Fitting an antibody to a ferredoxin

A cysteine sits in a loop at the center of this site, one of a closely spaced set of the kind ferredoxins use to hold iron-sulfur clusters. The target is a ferredoxin from Enterococcaceae, possibly one domain of it, and the binder is an antibody Fv.

Target: MKCEIIPDRCIACGLCQTIAPEIFDYTDDGLVLFVGEPEATHEFIPESQQDAVIQSAKRCPSHAILYQNS

Starting design: VH: EVKLVESGGGLVAPGGSLKLSCAASGFTFDFNVMSWVRQTPEKRLEWVAYILIKVDIKYYPDTVKGRFTISRDNAKNTLYLQMSSLKSEDTAIYYCIRRLIKNNYWGQGTTLTVSS VL: DVLMTQTPLSLPVSLGDQASISCRSSQTDPELAPYLQVEWYLQKPGQSPKLLIYRTSNRESGVPDRFSGSGSGTDFTLKISRVEAEDLGVYYCFQNVEIPLTFGGGTKLEIK

Predicted starting complex, target first:
């Protein structure tokens, strides 16, 4: 699974960090980032985290998180 | 020190228009989600508008959609709320808000009164 | 639209009492309700609201540890373990994950 984040669409709610804290964090400005890769806009998602990323994408109120099954 | 200073409130007749301003300082304005929230005389809090860091992405509740426009001028570190077709129900204190996950900061507010 | 219902509307206390404020969401869809989260604000007379709790249970910097937030699904609670005079005012919950974003109606914490 490949995940894309679009920080420009983020509303700074923090929900994705609540759902998938091992994948998502936020900048000092409250915008979504990938844990350990703050400059990345795309990441490969380990199998153990795929359900959490799917839920983060589905629940994001502004659709700032996208995923692709591979 | 973060500062948000609202201005432009006043007394307006029904059907009138008014533009609120919010001068921001003490942070990098360009990268923050900004918001307007109002407090009615009955002390209810109502979310009014969001503007994202991409200035063409804006959100409104149906109660103000089509009548209110949020905008920002990043060169002047200023947030705006243009209001038109004002109704008595729009009477409130209007707060400018810096939206973060934590450290959400509210200005002191500016008062709009819509009355004949 | 998600309605946030706060109870009680008024909560009279003596200083040093424990206080508990409830916020209930109208979102009952089992696909959506588990992902609701709230912020809690205190508004003192003549002041703007101040953030106390974010993401349901996290205290804002500088907020005393006598404040705690909890809850999930439709039911959220703010507790104050020992009320002090500086805690008096109106408390609001706010859901920030479903547009339009919505506040509870407020709970006034006041002296008996």
């Amino acid at each position: 699974m490949k995940c894309e984040i679009i920080p420009d669409r983020c509303i700074a709610c923090g929900l994705c960090q609540t759902i998938a804290p091992e994948i998502f964090d936020y900048t000092d400005d409250g915008l979504v980032l990938f844990v350990g890769e703050p400059e990345a806009t795309h990441e490969f998602i380990p199998e153990s985290q795929q359900d959490a990323v799917i839920q983060s994408a589905k629940r994001c109120p502004s659709h700032a998180i996208l995923y692709q099954n591979s | 020190e973060v500062k948000l200073v609202e201005s432009g409130g006043g007394l307006v007749a029904p059907g009138g228009s008014l533009k609120l301003s919010c001068a921001a300082s003490g942070f990098t304005f360009d990268f923050n989600v900004m918001s307007w929230v109002r407090q009615t005389p009955e002390k209810r809090l109502e979310w009014v508008a969001y503007i994202l860091i991409k200035v063409d992405i804006k959100y409104y509740p149906d109660t103000v959609k089509g009548r209110f426009t949020i905008s920002r001028d990043n060169a002047k570190n200023t947030l705006y709320l243009q209001m038109s077709s004002l109704k008595s129900e729009d009477t409130a204190i209007y707060y400018c808000i810096r939206r973060l996950i934590k450290n959400n900061y509210w200005g002191q507010g500016t008062t709009l009164t819509v009355s004949s | 639209d998600v309605l946030m219902t706060q109870t009680p509307l008024s909560l009279p206390v003596s200083l040093g009492d424990q206080a508990s404020i409830s916020c209930r969401s109208s979102q009952t869809d089992p696909e959506l309700a588990p992902y609701l989260q709230v912020e809690w604000y205190l508004q003192k007379p003549g002041q703007s609201p101040k953030l106390l709790i974010y993401r349901t249970s996290n205290r804002e910097s500088g907020v005393p540890d006598r404040f705690s937030g909890s809850g999930s699904g439709t039911d959220f609670t703010l507790k104050i373990s020992r009320v002090e005079a500086e805690d008096l005012g109106v408390y609001y919950c706010f859901q920030n994950v479903e547009i339009p974003l919505t506040f509870g109606g407020g709970t006034k914490l006041e002296i008996k």

All structures and binding effects here are computed, not measured, and may be mistaken. H: and L: mark the antibody's heavy and light chains, each numbered sequentially, and residues without a prefix belong to the target. The central cysteine is C13. Each candidate is made from the running best and compared with it.

What happens with L:N96H? The asparagine, in CDR-L3, rests against C13.

Result: Predicted binding is reduced. Histidine still meets C13, and H:N32 gains a hydrogen bond to D29. The contacts don't explain the loss, though the ring may be too bulky here.

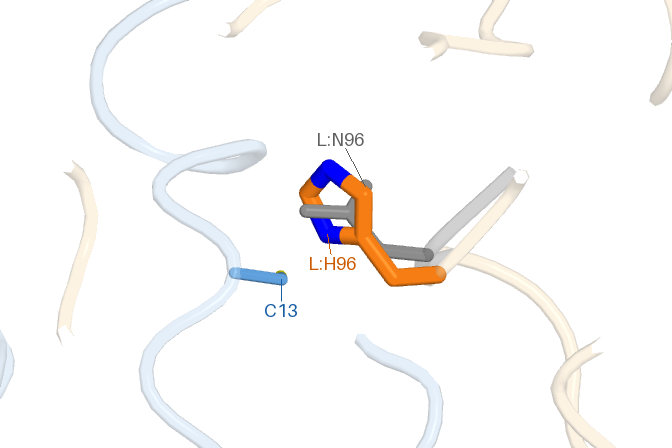
L:N96H beside C13, with the old side chain gray, the new one orange and the target blue. Throughout, dashed lines are the polar contacts of just the one model drawn; the description keeps to bonds found in a majority of the models.

What does H:Y59R do? This CDR-H2 tyrosine only grazes I11 and S62.

Result: The calculation disfavors it. Arginine finds no stable contact, so it probably gives up a little surface without finding a partner for its charge.

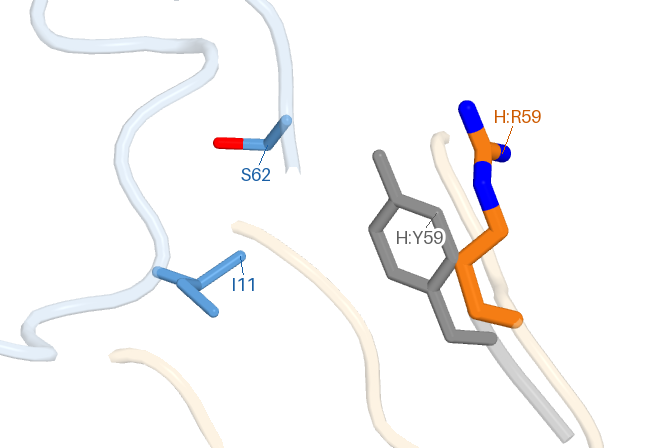
H:Y59R with I11 and S62.

How does H:Y59L + L:R55K + L:V97Q fare? Alongside that tyrosine, L:R55 in CDR-L2 lies against G14 and hydrogen-bonds to Q17, while L:V97 in CDR-L3 touches L15.

Result: Predicted binding is essentially unchanged, and the starting design stays. Leucine brushes I11, lysine hydrogen-bonds to Q17 and T18, and glutamine keeps the L15 contact. Elsewhere L:D29 gains a salt bridge to R59 and L:Y35 loses a hydrogen bond to Q55, so gains and losses may cancel.

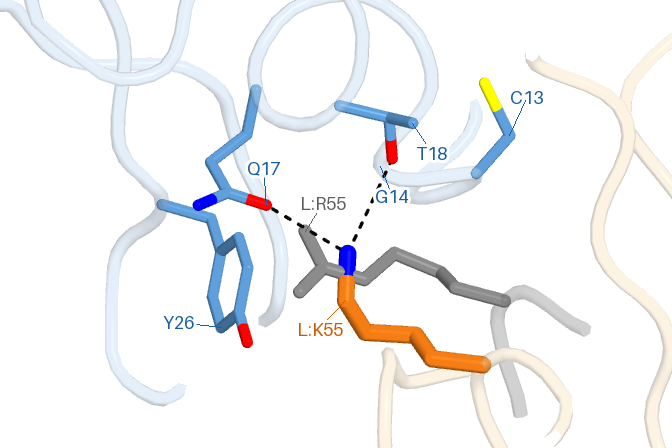
L:R55K with C13, G14, Q17, T18 and Y26.

What about H:K54D + H:I57V + L:Q37H? In CDR-H2, H:K54 touches D8 and H:I57 touches R9. In CDR-L1, L:Q37 lies against L15 and hydrogen-bonds to T18 and the C13 backbone.

Result: This candidate comes out ahead in the prediction and becomes the running best. H:D54 makes a backbone hydrogen bond with D8 and a salt bridge with R9, which H:V57 now hardly reaches. L:H37 keeps only the C13 bond, while L:D29 and L:E31 gain salt bridges to R59 and K58 respectively. Removing a positive charge near R9 could help, but no single mutation can be credited.

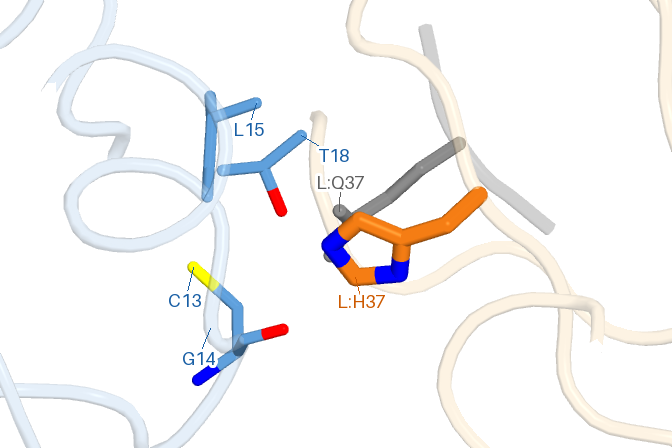
L:Q37H with C13, G14, L15 and T18.

What follows from L:L32F + L:Y35V? Both are in CDR-L1, the leucine against L15 and R59, the tyrosine against T18 and I19.

Result: The pair is predicted to weaken binding sharply. Phenylalanine retains only R59, valine just skims L15 and I19, and the salt bridges from L:D29 and L:E31 to R59 disappear. The loop probably fits these helices less well, despite added contacts from L:H37.

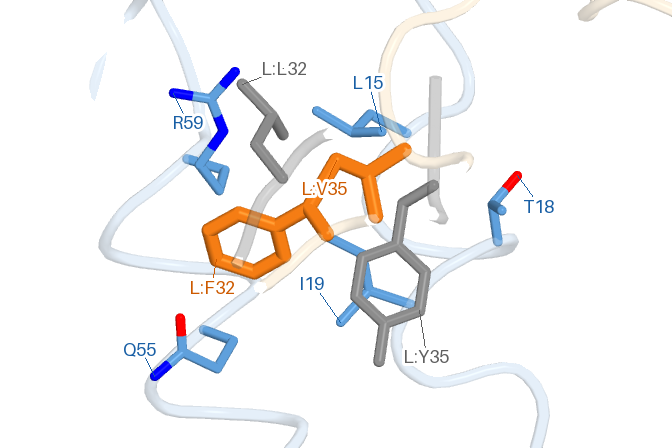
L:L32F + L:Y35V with L15, T18, I19, Q55 and R59.

Does one methyl group matter in H:I53V? This CDR-H2 isoleucine sits against D8 and L31, with a backbone hydrogen bond to D8.

Result: The mutation is computed to be favorable and is carried forward. Valine touches both residues but loses the hydrogen bond, and H:F31 regains a contact with D29. The smaller side chain may settle more easily, though the contacts offer no clear explanation.

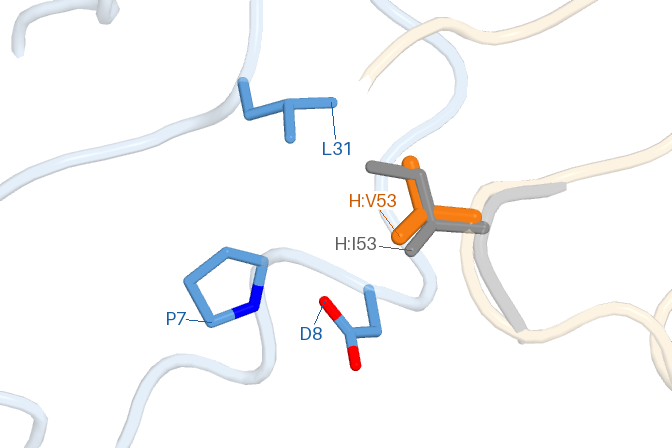
H:I53V with P7, D8 and L31.

Where does H:N32T + L:L32D + L:I99Y lead? H:N32 in CDR-H1 hydrogen-bonds to D29, L:L32 touches L15 and R59, and L:I99 in CDR-L3 rests on P61.

Result: It falls far behind in the prediction. Threonine loses the hydrogen bond, aspartate forms a salt bridge with R59 but leaves L15, and tyrosine stays on P61. L:Y35 also slips off T18. The new charge pair apparently cannot make up for the other changes.

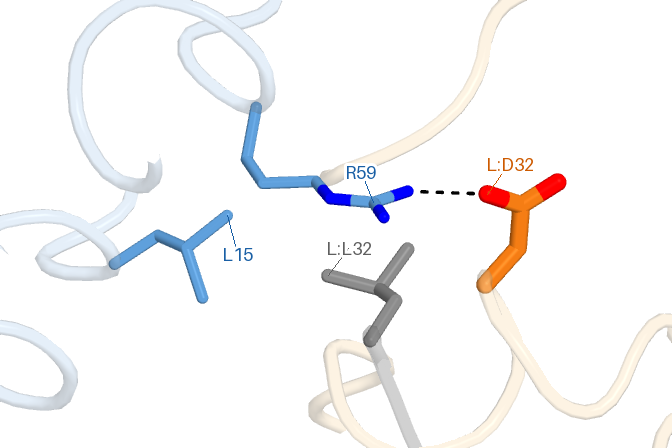
L:L32D with L15 and R59.

How does H:F31S + H:L100G turn out? These hydrophobic residues, in CDR-H1 and CDR-H3 respectively, both press against D29.

Result: Predicted binding is improved, giving a new running best. Serine and glycine make only glancing contacts, but H:R98 now forms a salt bridge with D29, H:N32 packs against that aspartate, and H:I101 shifts from G14 to C13. Clearing greasy bulk from around a carboxylate plausibly lets polar partners approach.

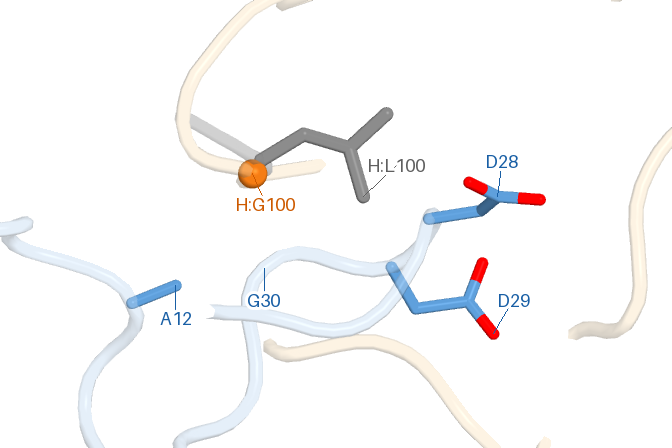
H:L100G with A12, D28, D29 and G30.

What is the effect of H:D54H + H:G100I + L:V97L? The aspartate lies against D8, bonded backbone to backbone, the glycine grazes A12, D29 and G30, and the valine touches L15.

Result: The calculation strongly disfavors it. No reliable bound arrangement emerges, so there are no contacts to interpret. Renewed crowding near D29 is one possibility, but all three side chains grow.

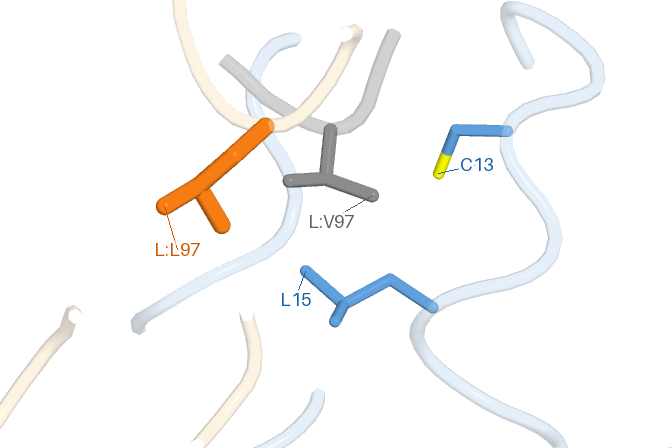
L:V97L with C13 and L15.

What comes of H:Y50N + L:E31Q? The CDR-H2 tyrosine covers I11. The CDR-L1 glutamate forms salt bridges with K58 and R59 and a backbone hydrogen bond to Q55.

Result: Predicted binding stays about level, and the running best stands. Asparagine scarcely reaches I11, and glutamine keeps only the Q55 bond. New contacts, L:I99 with I11 and L:H37 with G14, may compensate, or the lost salt bridges may be worth little.

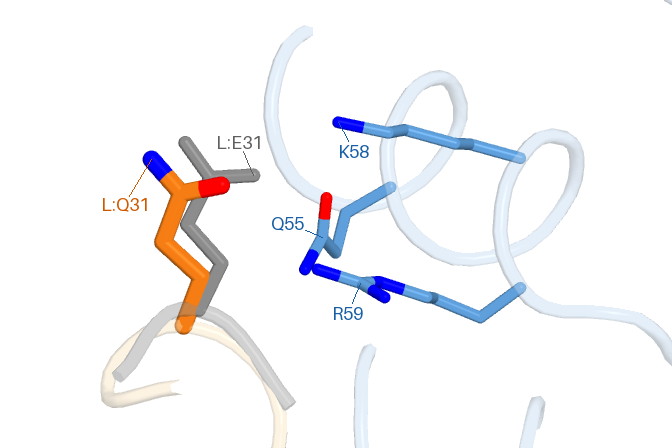
L:E31Q with Q55, K58 and R59.

And H:D54N by itself? The aspartate touches D8 and shares a backbone hydrogen bond with it, but its earlier salt bridge to R9 is absent in the running best.

Result: The prediction shows no real change, so aspartate stays. Asparagine preserves both interactions with D8, suggesting that a negative charge is not needed here.

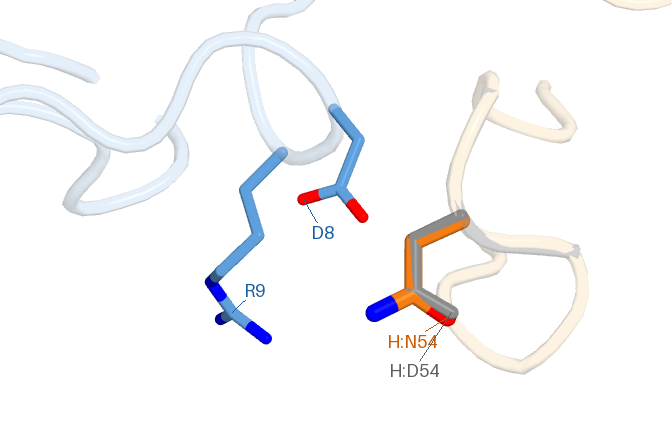
H:D54N with D8 and R9.

How does the site respond to H:N32F + L:L32F? The asparagine touches and hydrogen-bonds to D29, and the leucine spans L15 and R59.

Result: This pair is computed to be unfavorable. H:F32 touches D29 but has no side-chain donor for it, and the H:R98 salt bridge goes. L:F32 gains a backbone hydrogen bond with R59 but leaves L15, while L:D29 loses its salt bridge and L:E31 its Q55 bond. Either ring could be disturbing its polar neighbors.

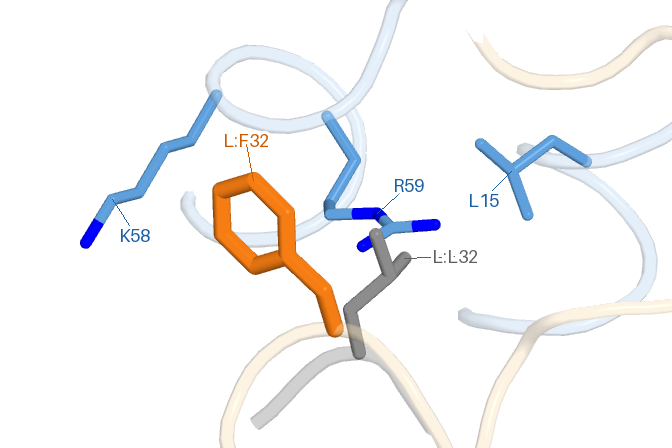
L:L32F with L15, K58 and R59.

What does H:L52G change? This CDR-H2 leucine lies across R9 and I11.

Result: The mutation is predicted to weaken binding. Glycine only brushes D8. H:V57 picks up R9 and H:Y59 picks up I11, but they seem unable to replace the leucine's packing.

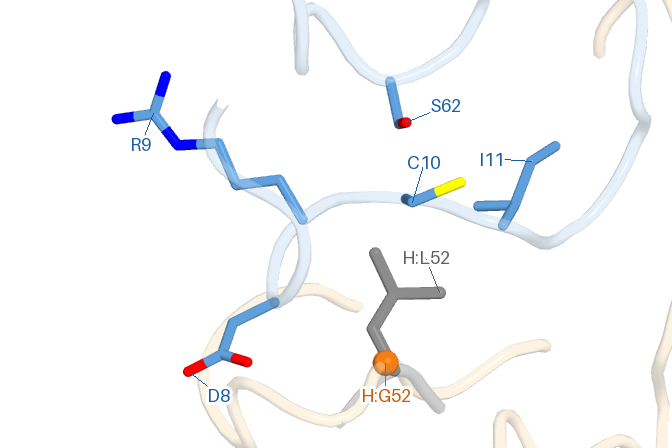
H:L52G with D8, R9, C10, I11 and S62.

What happens with H:N32Q + H:G100D + L:I99T? The asparagine hydrogen-bonds to D29, the glycine sits lightly by A12, D29 and G30, and the isoleucine rests on P61.

Result: Predicted binding is greatly reduced. Glutamine keeps the hydrogen bond, but threonine nearly loses P61. H:D100 hydrogen-bonds to the G30 backbone and presses against D29, which loses its salt bridge with H:R98. Repulsion between the two aspartates is a likely contributor.

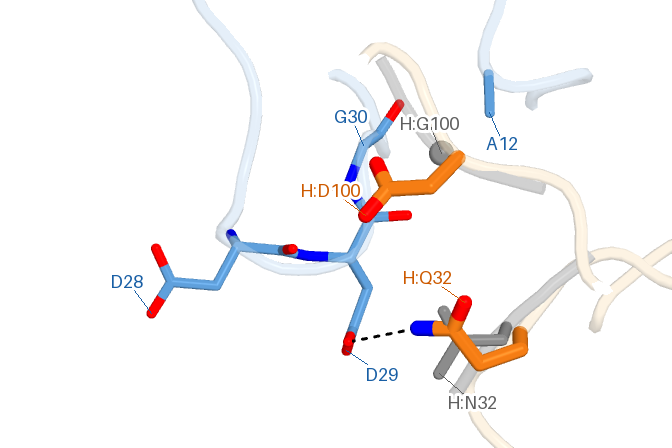
H:G100D + H:N32Q with A12, D28, D29 and G30.

How does H:L52V + L:D29P compare? The leucine covers R9 and I11, and the CDR-L1 aspartate forms a salt bridge with R59.

Result: It comes out behind in the prediction. Valine keeps both contacts, and proline touches R59 without balancing its charge. L:E31 and L:L32 lose their hold on R59, although L:E98 gains a salt bridge to it. Proline may reshape the loop, or valine may pack less fully.

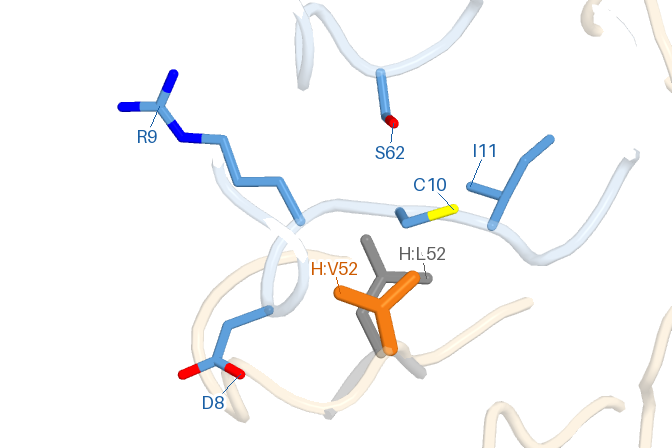
H:L52V with D8, R9, C10, I11 and S62.

The overall best carries H:F31S + H:I53V + H:K54D + H:I57V + H:L100G + L:Q37H. Its predicted binding is far better than the starting design's, and its interface is modelled with confidence.

Final design: VH: EVKLVESGGGLVAPGGSLKLSCAASGFTFDSNVMSWVRQTPEKRLEWVAYILVDVDVKYYPDTVKGRFTISRDNAKNTLYLQMSSLKSEDTAIYYCIRRGIKNNYWGQGTTLTVSS VL: DVLMTQTPLSLPVSLGDQASISCRSSQTDPELAPYLHVEWYLQKPGQSPKLLIYRTSNRESGVPDRFSGSGSGTDFTLKISRVEAEDLGVYYCFQNVEIPLTFGGGTKLEIK

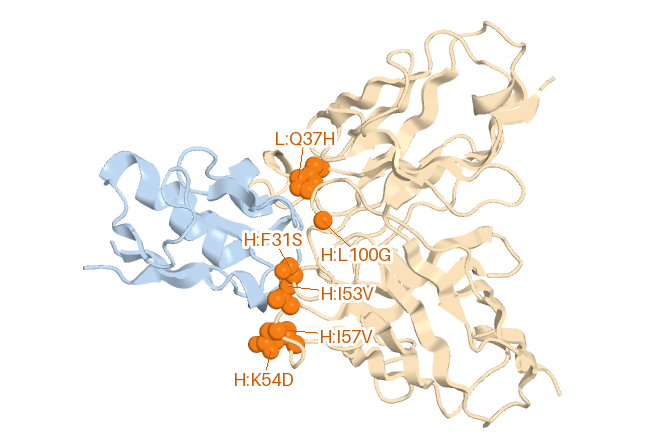
The final complex, with the target pale blue, the binder pale orange and the changed side chains as orange spheres.

For this target, the predictions favor hydrophobic cover on the loops and adjoining helix: H:L52 over R9 and I11, H:I101 on C13, Y26 and G30, L:L32 and L:V97 on L15, L:Y35 on T18 and I19, and L:I99 on P61. Valine is preferred to isoleucine at H:53, against D8 and L31. At C13, the favored design pairs a compact L:N96 with a hydrogen bond from L:H37 to the target backbone, while L:R55 bonds to Q17 and T18.

Around D29, the predictions favor room and polar partners: small residues at H:31 and H:100, a hydrogen bond from H:N32 and a salt bridge from H:R98. Aspartate or asparagine serves at H:54. Acidic CDR-L1 residues complement K58 and R59, though the charge on L:E31 appears dispensable in the one pairing tried.

The clearest things to avoid are glycine at H:52, arginine at H:59 and histidine at L:96. On evidence from combined mutations only, the predictions also argue against bulk or negative charge beside D29, replacing L:L32 and shrinking L:Y35.